Student: An exposed leucine on a target helix meets three binder phenylalanines. The target is a response regulator receiver domain-containing protein from Chitinasiproducens palmae: MDSYPNLQDVTLLIVEDDDSTRDALGAVFETAGMQPLFASDAEDGILLAESASPDAVICDIGLPGMDGYYFVQRLRDHELRNGLMPSVAIALTGAVSDVARLRSMAEGFDHFVEKPVRPEDLLGLLSHGLRKRRAG

The mutations go into this 83-residue minibinder: SDILYVIYDKVQDKIKDFEEFVKDDELKEKIKEFIKPMKEQFKKGLEELLGGKLNPDSELGLLNFFRKNLRKIFKIIIKHLKR

Tutor: That leucine is the target's L102, and the binder's first and third helices share it. Every structure and binding effect here, however plausible, is predicted rather than measured.

Student: Does R to T at position 71 make a poorer binder than the starting design?

Tutor: Yes, a poorer one is predicted. Binder R71 forms a salt bridge with target E107, which short, neutral threonine cannot do. That may be the cost, but the mutant's placement is uncertain.

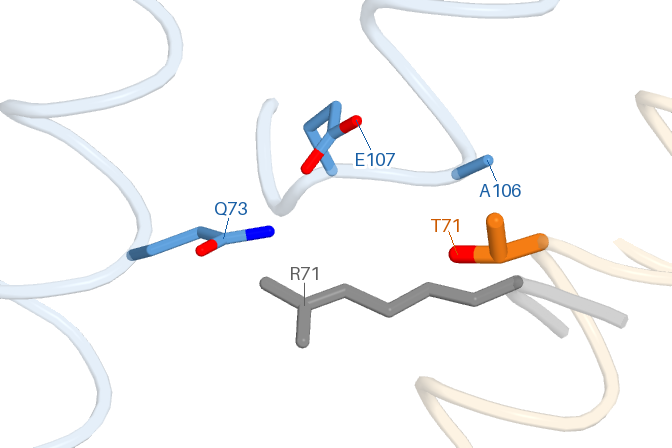
R to T at position 71, with the old side chain gray, the new one orange, and target Q73, A106 and E107 blue. Here and below, any dashes link polar atoms that lie close in one sampled model; a bond that most other predictions lack is treated as absent in the text.

Student: Does S to K at position 1 gain or lose affinity?

Tutor: It loses predicted affinity. Binder S1 has no stable target contact, and the mutant cannot be placed reliably, so the cause is unclear.

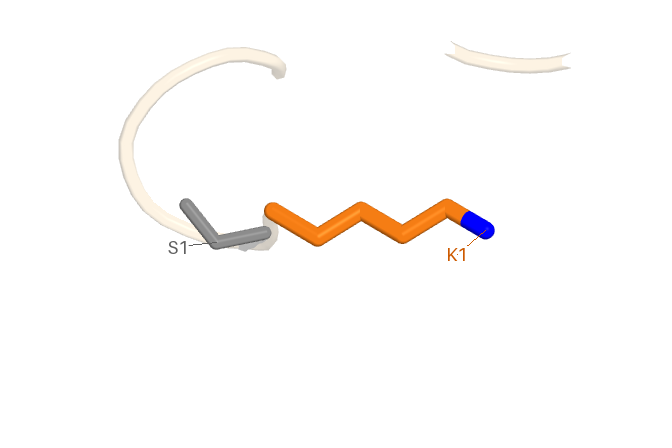
S to K at position 1, with no target residue close enough to draw.

Student: Would I to A at position 3 strengthen the grip?

Tutor: No, modelled binding stays roughly level. Binder I3 lies against target loop residues G83, L84 and M85. Alanine keeps only M85, while binder L70 gains target A106, so the extra bulk seems dispensable.

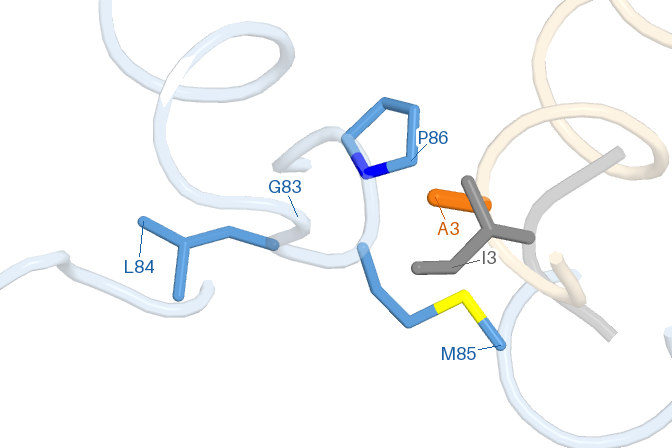
I to A at position 3, beside target G83, L84, M85 and P86.

Student: Is the design with F to Y at position 74 a poorer binder?

Tutor: No, it is predicted to be equivalent. Both rings rest on target L102 and R103. Tyrosine adds target V99, and binder L70 and I77 gain contacts, without evident benefit. The start remains the incumbent.

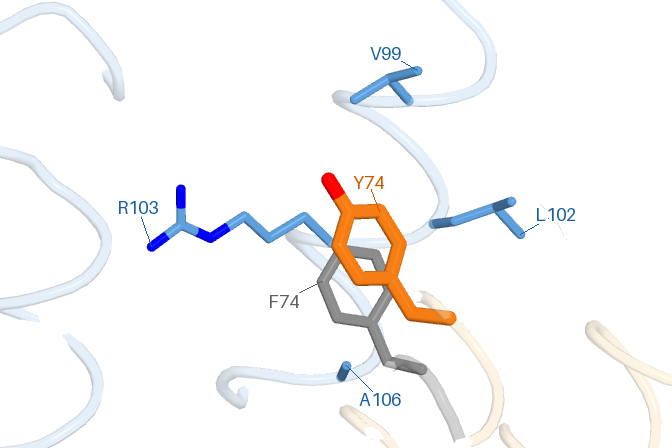
F to Y at position 74, beside target V99, L102, R103 and A106.

Student: Explain how affinity responds to I to L at position 3 plus I to M at position 78.

Tutor: Predicted affinity falls. Binder I3 normally covers the target loop and I78 meets target V99. With no dependable model of the new complex, neither mutation can be singled out.

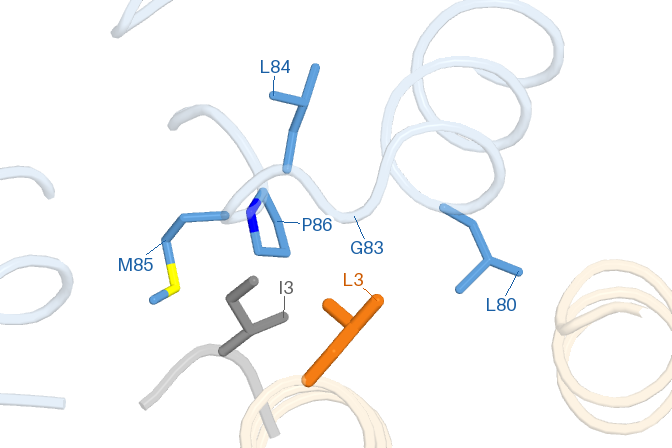
I to L at position 3, beside target L80 and G83 through P86.

Student: Would K to R at position 10 tighten binding?

Tutor: Yes, predicted binding strengthens, and this becomes the incumbent. Arginine keeps lysine's salt bridge to target D110 and hydrogen bond to the S87 backbone, still near the target's positive R76. It adds packing and a backbone hydrogen bond at target P86, probably because its broad guanidinium group offers more donors. Binder K14 also gains a hydrogen bond to the target's F109 backbone.

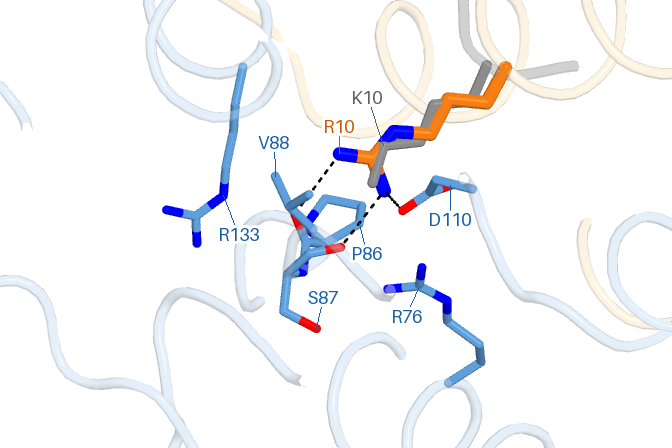
K to R at position 10, among target R76, P86, S87 and D110.

Student: Does adding K to E at position 72 make a poorer binder?

Tutor: No, it makes a far better one in the prediction, and it is carried forward. Neither residue steadily touches the target, although binder R67 now leans on target L80. Reversing the charge might suit this arginine-rich site or steady the binder's helix, but contacts alone don't explain so large a gain.

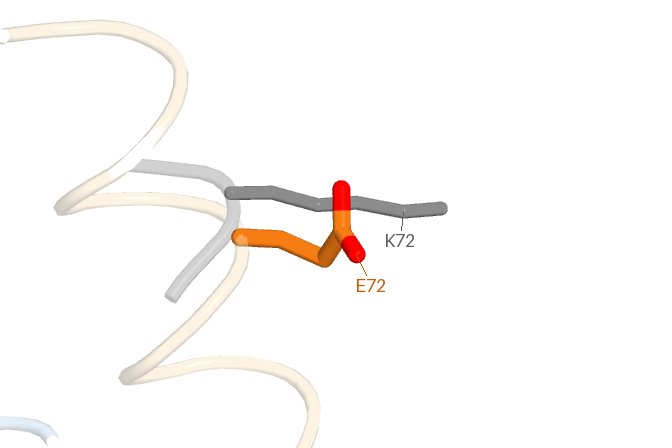
K to E at position 72, with no target residue close enough to draw.

Student: On this incumbent, does S to K at position 1 gain or lose affinity?

Tutor: It loses a great deal of computed affinity. Neither residue holds the target, yet contacts disappear between binder R67 and target L80, and between binder F74 and target A106. The effect looks indirect.

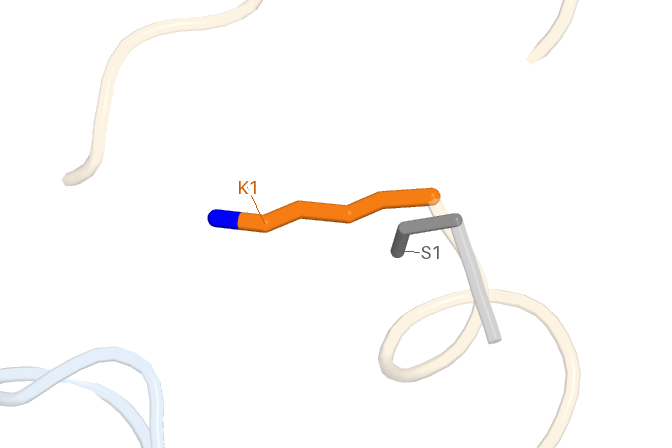
S to K at position 1, with no target residue in drawing range.

Student: Would F to M at position 18 with K to A at position 82 strengthen the grip?

Tutor: No, the modelled grip weakens sharply. Methionine keeps the ring's target partners, L102 and A106, and adds M105, while binder D17 trades its salt bridge with target R101 for contact with M105. Position 82 has no steady partner either way, and the two effects cannot be separated here.

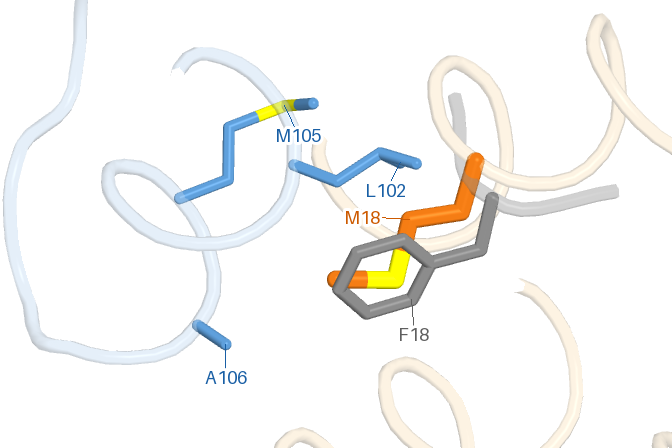
F to M at position 18, beside target L102, M105 and A106.

Student: Is the design with S to K at position 1 and I to V at position 7 a poorer binder?

Tutor: No, it is predicted to be better, and both mutations stay. The smaller valine still meets target P86, and lysine now grazes target M85, R134 and G136. Binder V6 gains target R133, and binder R67 gains target R76. Lysine alone fares badly in earlier designs, but valine is never isolated, so the credit belongs to the pair.

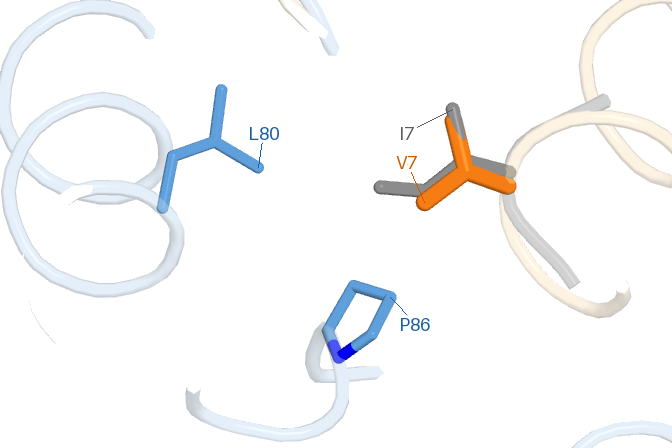
I to V at position 7, beside target L80 and P86.

Student: Explain whether I to L at position 77 gains or loses affinity.

Tutor: Predicted affinity drops steeply. Leucine presses on target L102, which isoleucine only brushes. However, binder K14 and D17 lose their salt bridges to target D110 and R101, and binder V6 leaves target R133. The different branching may shift how the first helix sits.

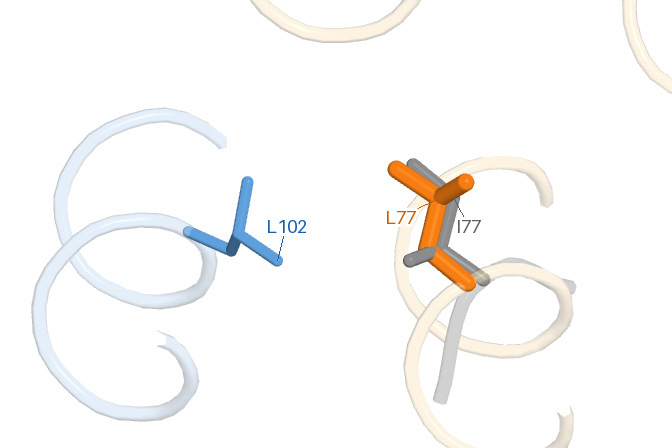
I to L at position 77, beside target L102.

Student: Would I to V at position 3 firm up the hold?

Tutor: No, expected binding hardly moves, and the incumbent stands. Like alanine, valine keeps target M85 and gives up G83 and L84. Binder V6 also loses target R133, apparently at little cost.

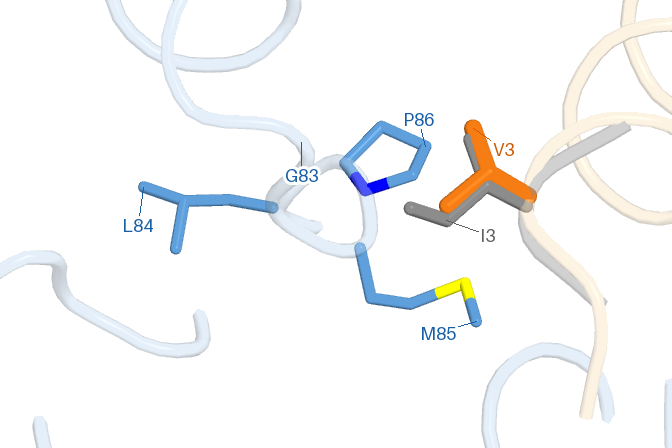
I to V at position 3, beside target G83, L84, M85 and P86.

Student: Does F to M at position 18, by itself, give a poorer binder?

Tutor: Yes, the prediction is poorer. Both side chains meet target L102, M105 and A106, but binder R67 loses target R76 and binder F74 loses target V99, although D17 gains target M105. A rigid ring may brace the interface better than flexible methionine.

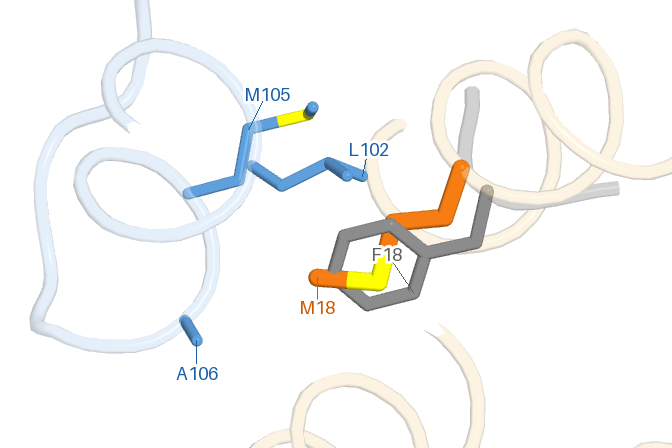
F to M at position 18, facing target L102, M105 and A106.

Student: Is affinity gained or lost with Q to R at position 12?

Tutor: Neither; predicted affinity is conserved. Neither residue engages the target steadily. Binder L70 picks up target A106 while binder V6 and F74 lose target R133 and V99, and the mutation is not kept.

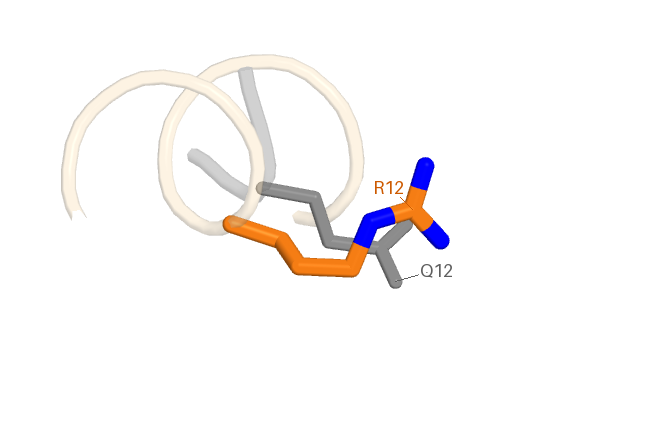
Q to R at position 12, with no target residue close enough to draw.

Student: Would D to N at position 17 strengthen the grip?

Tutor: No, computed binding is about the same, so aspartate stays. Its salt bridge with target R101 becomes a hydrogen bond, and asparagine adds contact with target M105. A neutral polar partner seems sufficient.

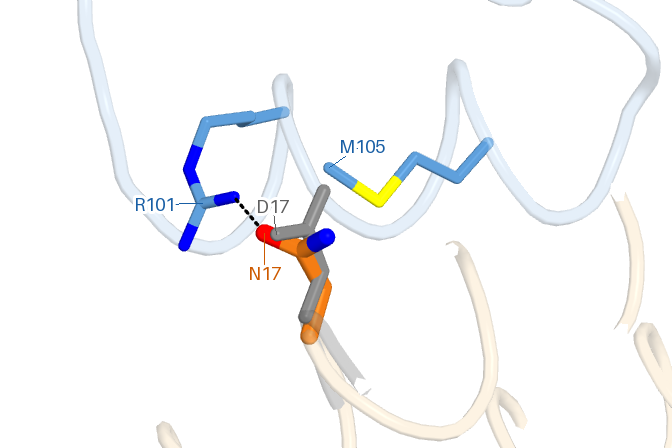
D to N at position 17, beside target R101 and M105.

Student: Does I to V at position 3 with R to K at position 71 make a poorer binder?

Tutor: No, an equivalent one is predicted, leaving the incumbent in place. Valine again retains only target M85. Binder R71 by now merely skims target A106 and E107; lysine does likewise, also brushes target Q73, and preserves the positive charge.

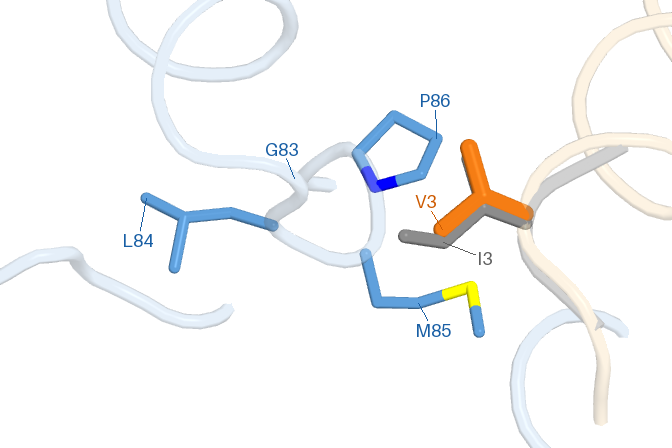
I to V at position 3, facing target G83, L84, M85 and P86.

Student: Does I to M at position 78 alone gain or lose affinity?

Tutor: Neither; modelled affinity holds. Both hydrophobic side chains rest on target V99. This casts suspicion on leucine at position 3 in the earlier pairing, though the background differs.

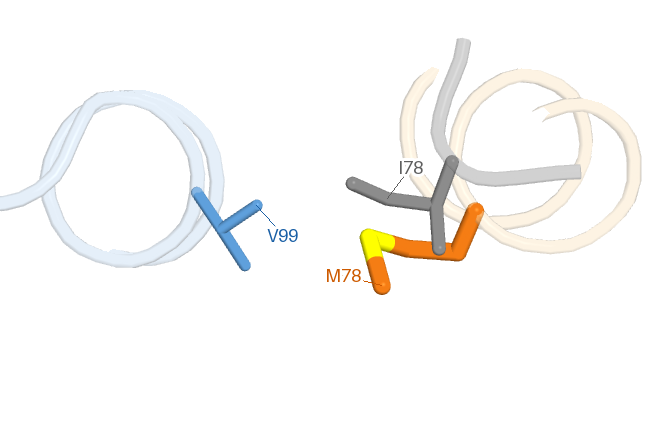
I to M at position 78, beside target V99.

Student: Which design comes out best overall?

Tutor: The incumbent, predicted to bind far better than the start. It carries S to K at position 1, I to V at position 7, K to R at position 10 and K to E at position 72: KDILYVVYDRVQDKIKDFEEFVKDDELKEKIKEFIKPMKEQFKKGLEELLGGKLNPDSELGLLNFFRKNLREIFKIIIKHLKR

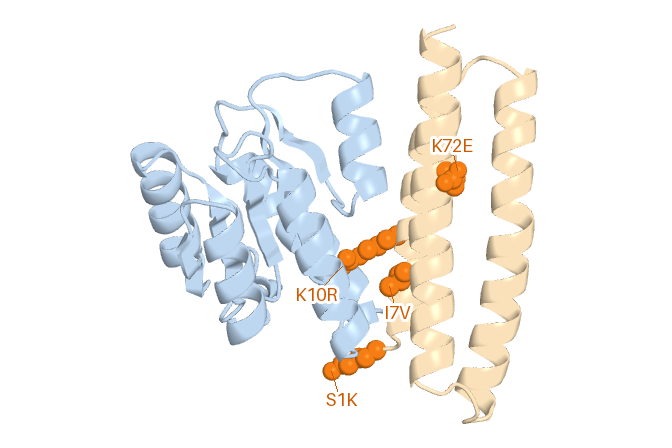
The whole final complex, with the target pale blue, the binder pale orange, and side chains that differ from the start as orange spheres.

Student: What does this target want from a binder?

Tutor: The predictions favor aromatic rings at binder positions 18 and 74 around target L102, supported by F21 and a hydrophobic residue at 78. Small or branched nonpolar residues at 3, 6 and 7 cover target M85 and P86, while binder L60 and L63 cover target L80.

Among polar residues, they favor arginine at 10 for target D110 and the nearby backbone. Binder K14 also pairs with D110, binder D9 and D13 with target K132, and binder R67 with target D77. Aspartate or asparagine at 17 serves target R101, and glutamate beats lysine at 72 without steady contact.

They argue against methionine at 18, threonine at 71, lysine at 1 on its own, and leucine at 77, where closer local packing comes with lost salt bridges elsewhere.